User: The target is a bacterial protein-L-isoaspartate O-methyltransferase, and the starting design is a 69-residue minibinder.

Target: MTEKLGIRPGDKVLEIGTGSGYQAAILSRLARVVYTIEIVEPLCREAAATLGRLGFSNVEVRCGDGFVGWPEEAPFDAIMLTASPENIPNPLVEQLAPGGRMILPLGGHYQELVLIQRSLEGQLSRRELIPVRFVPMTGEAETR

Starting design: SPEERLFQPKNLGLFMMRILFSEAPSLSEEEKEEAREFLDEEFEELAEEYREELGDEKFDEYYSNLFGR

The predicted pose of the binder on its target:
Amino acid sequence: MTEKLGIRPGDKVLEIGTGSGYQAAILSRLARVVYTIEIVEPLCREAAATLGRLGFSNVEVRCGDGFVGWPEEAPFDAIMLTASPENIPNPLVEQLAPGGRMILPLGGHYQELVLIQRSLEGQLSRRELIPVRFVPMTGEAETR
Amino acid sequence: SPEERLFQPKNLGLFMMRILFSEAPSLSEEEKEEAREFLDEEFEELAEEYREELGDEKFDEYYSNLFGR
């Protein structure tokens, strides 16, 4: 096991769409702490068990709707969505720290990867990066 | 489909993380470089499987779009 990144005072990260937990495990190597949310309850429980068994102690898993974020632990330095919402979820933007970044697939048939940044002064900017194709985000995101 | 496998979260997740951590004001330039190297190594482990599935031409096009090369 390599500790290439050393001790990290670094980022608090929110991931929307835990899935198997693979990405949360990778994020745990890059961040101070990872919060990850999965709406499909059996996947959520399985991912939480796997991450715990494998010793990823800086990862917290919540079963629930990722659209609302994780207000109890907000703000976040980085937010990553692995499913495409209909629109940018305002609650997640509100949970973004000064200097924070949020990356998500956005759009219908022709999706683009979008980067949203909040400046240290609190100003938001948006940048379209590349075309992508992710699965649709479910839950509150389907109607908002 | 082959395109759906290419766009699976773990394939694009490493690219997204690369962008997120390159923009992290909490990290020094050295720490950002370490994160990039780590993520590039993780992607290289995935790359052989995708190259075999997609063929060289399509893989090189996709890689260039993801990493700006």
């Amino acid at each position: 096991m390599t500790e290439k990144l050393g001790i990290r005072p670094g980022d608090k990260v929110l991931e929307i769409g835990t899935g198997s937990g693979y990405q949360a495990a990778i994020l745990s190597r890059l961040a101070r702490v990872v919060y990850t949310i999965e709406i499909v309850e059996p996947l959520c429980r399985e991912a939480a068990a796997t991450l715990g068994r494998l010793g990823f102690s800086n990862v917290e898993v919540r079963c629930g709707d990722g659209f609302v974020g994780w207000p109890e632990e907000a703000p976040f330095d980085a937010i990553m969505l692995t499913a495409s919402p209909e629109n940018i979820p305002n609650p997640l933007v509100e949970q973004l720290a000064p200097g924070g970044r949020m990356i998500l697939p956005l759009g219908g048939h022709y999706q683009e990867l979008v980067l949203i940044q909040r400046s240290l002064e609190g100003q938001l900017s948006r940048r379209e990066l590349i075309p992508v194709r992710f699965v649709p985000m479910t839950g509150e995101a389907e109607t908002r | 489909s082959p395109e759906e496998r290419l766009f699976q979260p773990k394939n694009l997740g490493l690219f997204m993380m690369r962008i997120l951590f390159s923009e992290a004001p909490s990290l020094s330039e050295e720490e950002k470089e370490e994160a990039r190297e780590f993520l590039d190594e993780e992607f290289e482990e995935l790359a052989e499987e995708y190259r075999e599935e997609l063929g060289d031409e399509k893989f090189d096009e996709y890689y260039s779009n993801l990493f700006g090369r």

How does the binder sit?

Expert: Its first helix lies across a largely hydrophobic surface. Binder F15, M16, I19 and L20 cover target strands bearing M80, I103, L113 and I130, while binder M17 and F21 face the target helix around L27. From the binder's second helix, F38 and L39 meet target L30. Every structure and outcome here is a computed view of the interface, with no laboratory measurement behind it.

User: The first trial is F43R, in the binder's second helix. F43 has no stable contact with the target. What happens?

Expert: Predicted binding is improved, and this becomes the current lead. R43 makes no lasting contact either, and binder L12 loses target V132, so the contacts do not explain the gain.

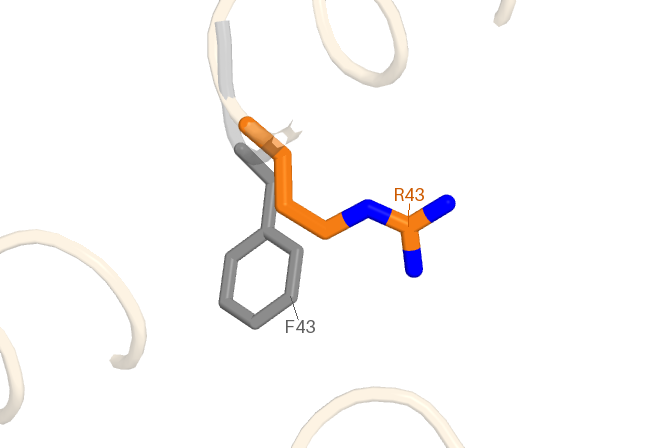
F43R, with the old side chain gray and the new one orange; target residues, otherwise blue, are too distant to appear. Throughout, dashed lines are the polar contacts of just the one model drawn; a bond that most other predictions lack is treated as absent in the text.

User: What about I19V, E34Q and E42D together? Binder I19 touches target I103 and L115, E34 touches target I7, and E42 touches target I26.

Expert: Predicted binding is greatly reduced, so the current lead stays. The variant cannot be placed reliably on the target, and no single replacement can be blamed.

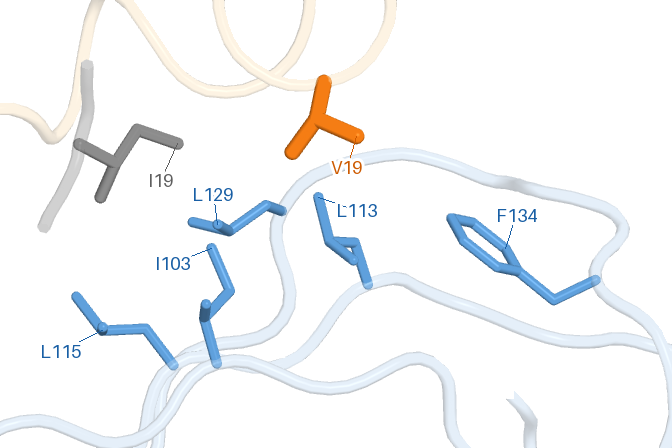
I19V overlaid on the earlier pose, with target I103, L113, L115, L129 and F134.

User: And P9E? Binder P9, in the first helix, makes no consistent target contact.

Expert: Predicted binding is improved, so P9E joins F43R in the current lead. E9 only grazes target Q23 and F134. Binder Q8 gains target F134 and L12 regains target V132, while M16 loses target F134 and F38 loses target L5. Proline constrains the backbone, so removing it may let the helix settle differently.

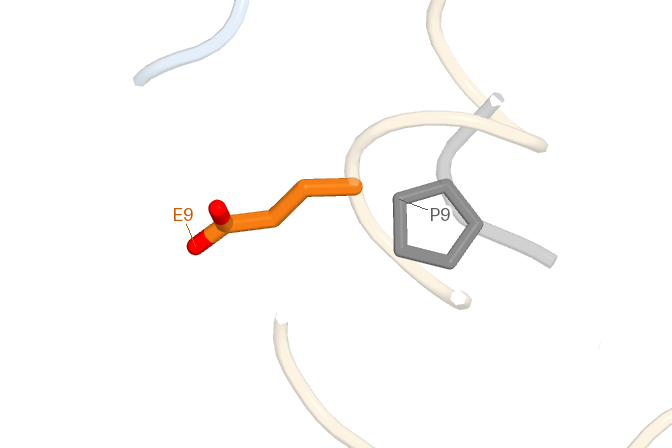
P9E, with no target residue near enough to draw.

User: How do P2A, F15Y and I19V fare? In the binder's first helix, P2 is clear of the target, F15 meets target L113 and I130, and I19 meets target I103 and L129.

Expert: They leave predicted binding essentially unchanged and are not kept. A2 stays clear, Y15 and V19 retain the old partners, and V19 adds target L115. Keeping an aromatic ring and a branched hydrophobic side chain probably preserves the fit.

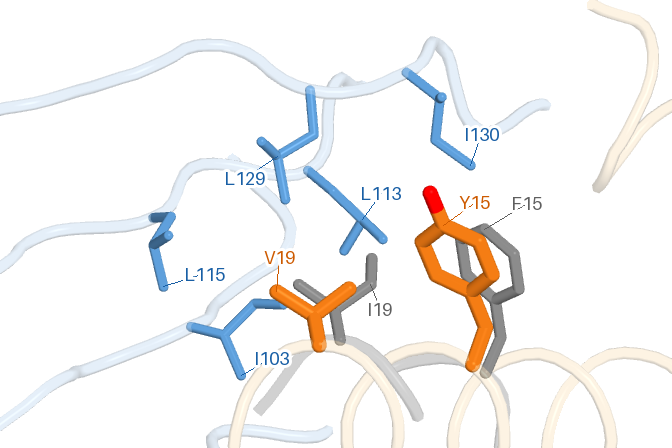
I19V and F15Y beside target I103, L113, L115, L129 and I130.

User: Binder E42, in the second helix, rests against target I26. What does E42A do?

Expert: Predicted binding is about unchanged, and the current lead stands. A42 only brushes target Y22 and I26, suggesting that glutamate's length and charge contribute little here.

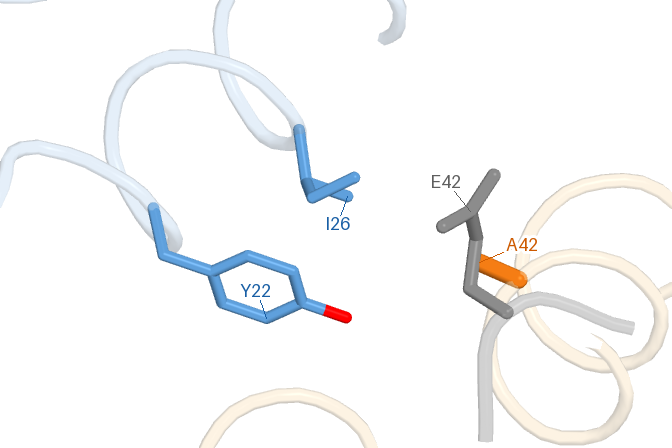
E42A beside target Y22 and I26.

User: In the same helix, A35 just reaches target L30. What about A35L?

Expert: This replacement reduces predicted binding and is dropped. L35 makes fuller contact with target L30, and the first helix gains contacts too, so the contacts alone do not account for the loss. The extra bulk may strain the fit between helices.

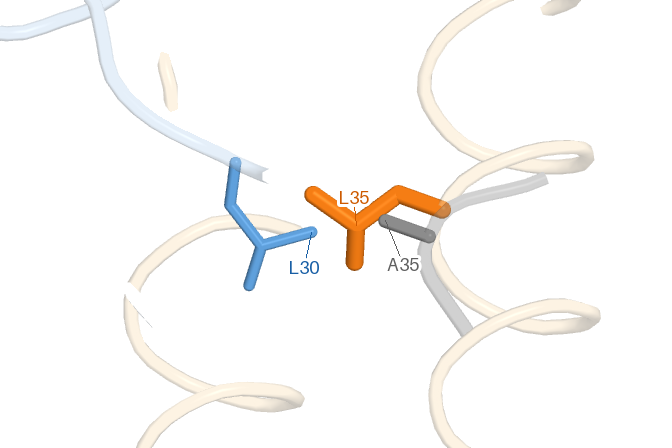
A35L beside target L30.

User: What if E42D shortens that binder glutamate next to target I26?

Expert: Predicted binding is effectively unchanged, so E42 stays. D42 skims target I26, again suggesting a tolerant position. With I19V also tolerated in another combination, suspicion for the earlier triple's loss falls on E34Q, though no trial isolates it.

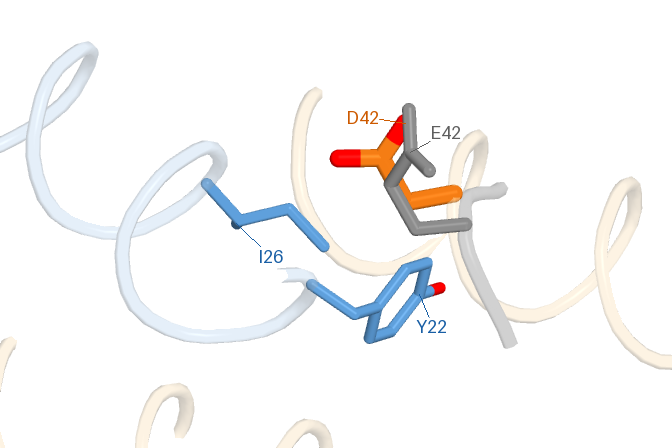
E42D with target Y22 and I26.

User: And E34F? In the current lead, binder E34, in the second helix, has no persistent target contact.

Expert: Predicted binding is sharply reduced, and the replacement is discarded. No dependable bound arrangement emerges, so there are no contacts to explain why.

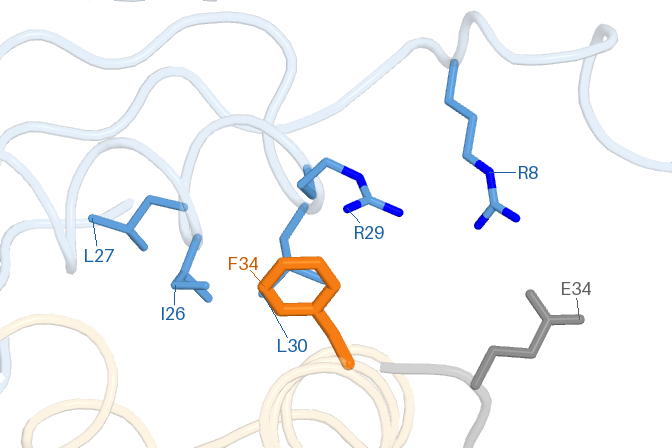
E34F overlaid on the earlier pose, with target R8, I26, L27, R29 and L30.

User: Binder K10, in the first helix, lies against target Y22. What follows from K10P?

Expert: Predicted binding is reduced, so K10 remains. P10 gives up target Y22 and only just reaches target Q23, while binder Q8 loses target F134. Lysine's long chain probably suits the tyrosine ring, and proline may also distort the helix.

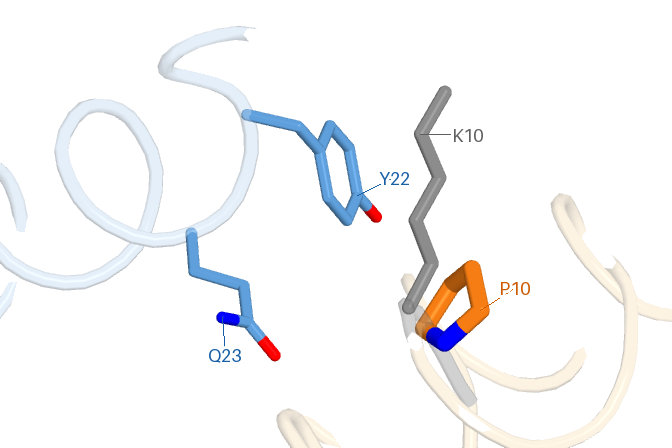
K10P with target Y22 and Q23.

User: Consider L20F, E61D and R69S. Binder L20 contacts target A78, M80, R101 and I103, and its backbone hydrogen-bonds to that arginine. Binder E61, in the third helix, and R69, at the tail, have no regular target partners.

Expert: Together they greatly reduce predicted binding, and none is kept. F20 holds the hydrogen bond but trades target M80 for I79, and binder M16 loses target T82. D61 and S69 stay off the interface. A ring too large for the leucine's site is the likeliest cause, though it is not tested alone.

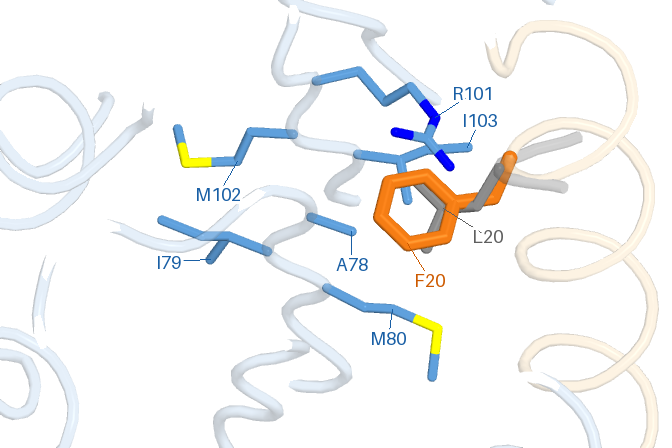
L20F among target A78, I79, M80, R101, M102 and I103.

User: What about L39F, where the binder's second helix touches target L30?

Expert: Predicted binding is reduced, leaving the current lead in place. F39 still meets target L30, but binder E42 loses target I26. The ring may nudge the second helix away.

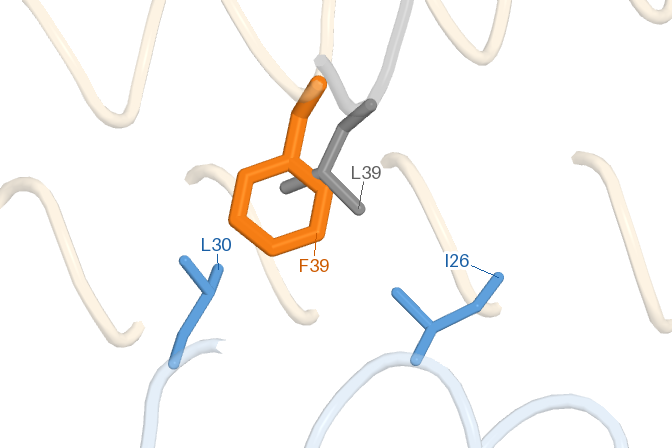
L39F beside target I26 and L30.

User: Binder M17, in the first helix, sits among target Q23, I26, L27 and M80. How does M17F do?

Expert: Predicted binding is reduced by a wide margin, so M17 stays. F17 keeps those neighbours, but binder L20 loses target M80, M16 loses target T82, and L12 loses target V132. Flexible methionine probably fits a space where a rigid ring displaces the helix.

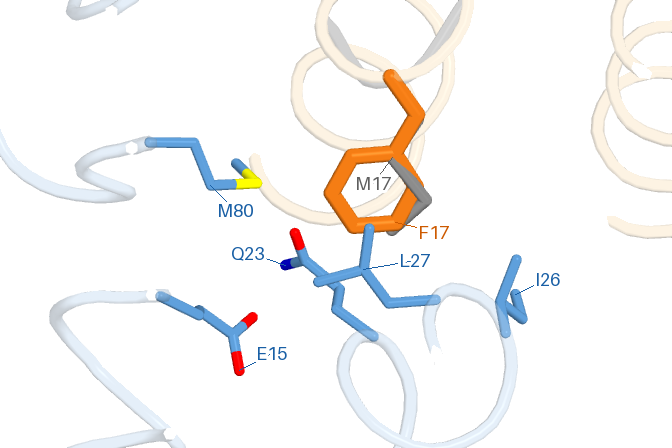
M17F among target Q23, I26, L27 and M80.

User: And N11F? Binder N11, also in the first helix, has no stable target contact.

Expert: Predicted binding is improved, and N11F enters the current lead. F11 has no lasting contact itself, but binder E4 now touches target V135, while R5 touches target F134 and hydrogen-bonds to the target V135 backbone. Binder L12 loses target V132. The benefit seems indirect, perhaps through better positioning of the helix's start.

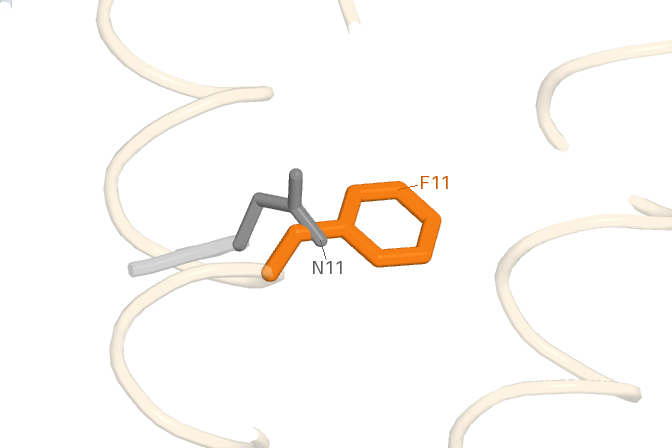
N11F, with no target residue within drawing distance.

User: Binder P25, in the loop after the first helix, touches target G99 and R101. What does P25V do?

Expert: With predicted binding about unchanged, it is not adopted. V25 keeps only target G99, and binder E23 also loses target R101, so those contacts with the arginine appear to matter little.

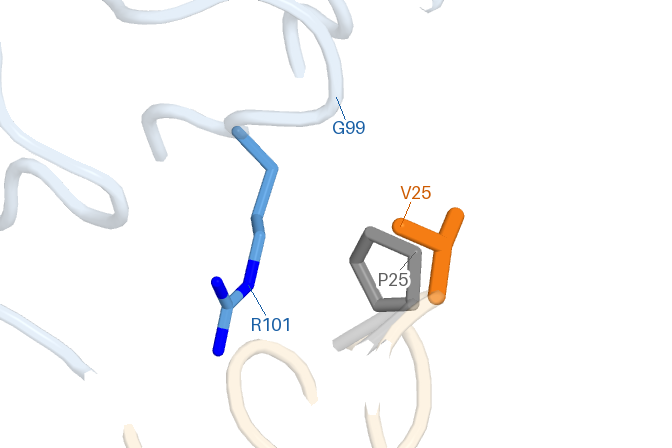
P25V beside target G99 and R101.

User: How about R5F, F15L and R69E? Binder R5 touches target F134, V135 and M137, with a hydrogen bond to the V135 backbone. F15 meets target L113 and I130, and R69 now lies against the similarly charged target R133.

Expert: Overall, predicted binding is unchanged, and the current lead holds. F5 meets target F134, P136 and M137 without the hydrogen bond, L15 keeps only target L113, and E69 leaves the interface. Binder E9 gains a hydrogen bond to target T82. Gains and losses may cancel.

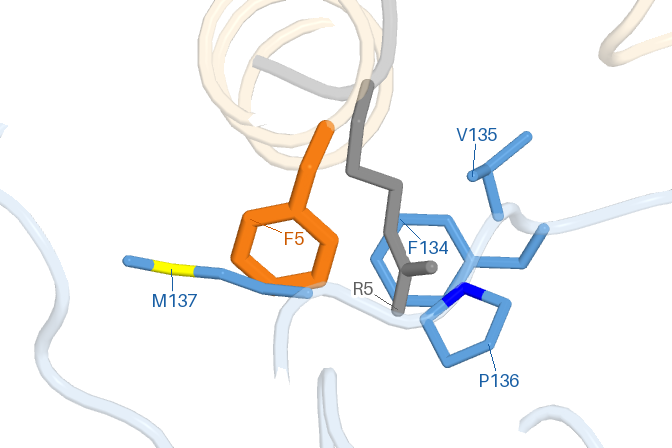
R5F with target F134, V135, P136 and M137.

User: Binder F67, in the third helix, contacts target I130 and V132. What happens with F67W?

Expert: Predicted binding is reduced, so F67 is retained. W67 has no stable target contact, binder L66 loses target F134, and R5 loses its hydrogen bond to target V135. Tryptophan is probably too large to lie along this strand.

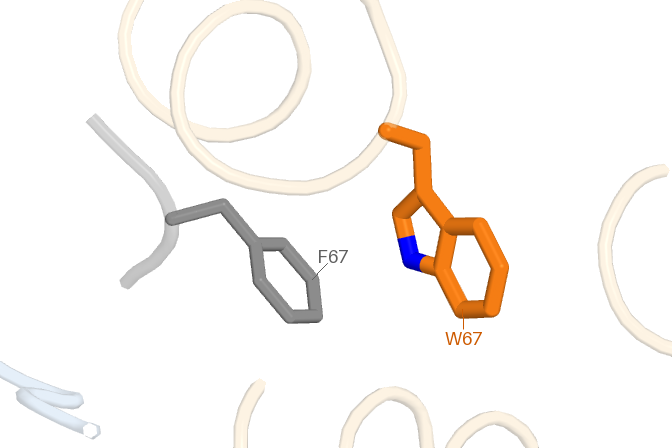
F67W, with the old binder overlaid on the new pose and no target residue close enough to show.

User: What about E9M, E23N and E34M? Binder E9's backbone hydrogen-bonds to target Q23. Binder E23, ending the first helix, touches target R101, hydrogen-bonds to target Q117 and forms a salt bridge with target R127. Binder E34 grazes target G6 and I7.

Expert: The combination improves predicted binding and becomes the current lead. M9 nestles against target G17, G19 and T82, and binder L6 also gains target G19. N23 exchanges the glutamate's contacts for a hydrogen bond from its backbone to target R101, and M34 sits more fully against target G6 and I7. Flexible, nonpolar methionines may suit these loops, but no replacement can be credited alone.

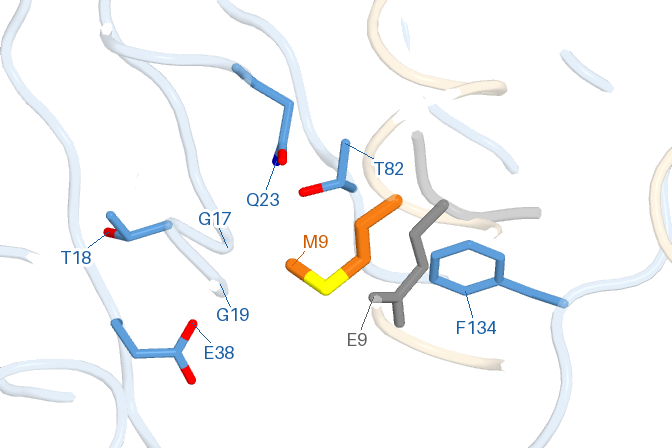
E9M among target G17, T18, G19, Q23, E38, T82 and F134.

User: Which design is best overall, and what does this target want?

Expert: The best carries F43R, N11F, E23N, E34M and M9, reached through P9E and then E9M. Its predicted binding is greatly improved over the start, and its interface is modelled with confidence.

Final design: SPEERLFQMKFLGLFMMRILFSNAPSLSEEEKEMAREFLDEEREELAEEYREELGDEKFDEYYSNLFGR

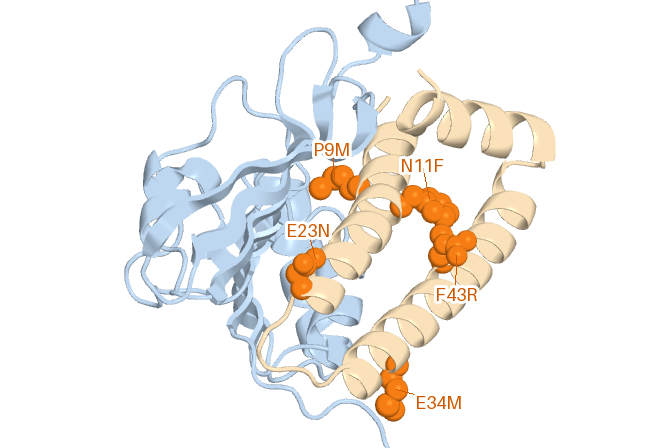
The final complex, with the target pale blue, the binder pale orange and side chains that differ from the start as orange spheres.

The predictions favor a hydrophobic first helix, with binder L12, F15, M16, I19 and L20 over the target's strands and L14, M17 and F21 against its helix. Flexible methionine is preferred at binder position 17, and probably leucine at 20. Around this core, they favor binder K10 against target Y22, a small A35 and aliphatic L39 near target L30, and F67 against target I130 and V132.

At the edges of the best design, binder R5 and Q8 hydrogen-bond to the target backbone around V135, and methionines at binder positions 9 and 34 meet target loops. Binder positions 15, 19, 25 and 42 tolerate the replacements tried, while F11 and R43 help predicted binding without lasting contacts of their own.

The predictions disfavor phenylalanine at binder positions 17, 34, 39 and probably 20, as well as leucine at 35, tryptophan at 67 and proline at 10. Where a hydrophobic side chain already fits this target, they generally favor keeping its size.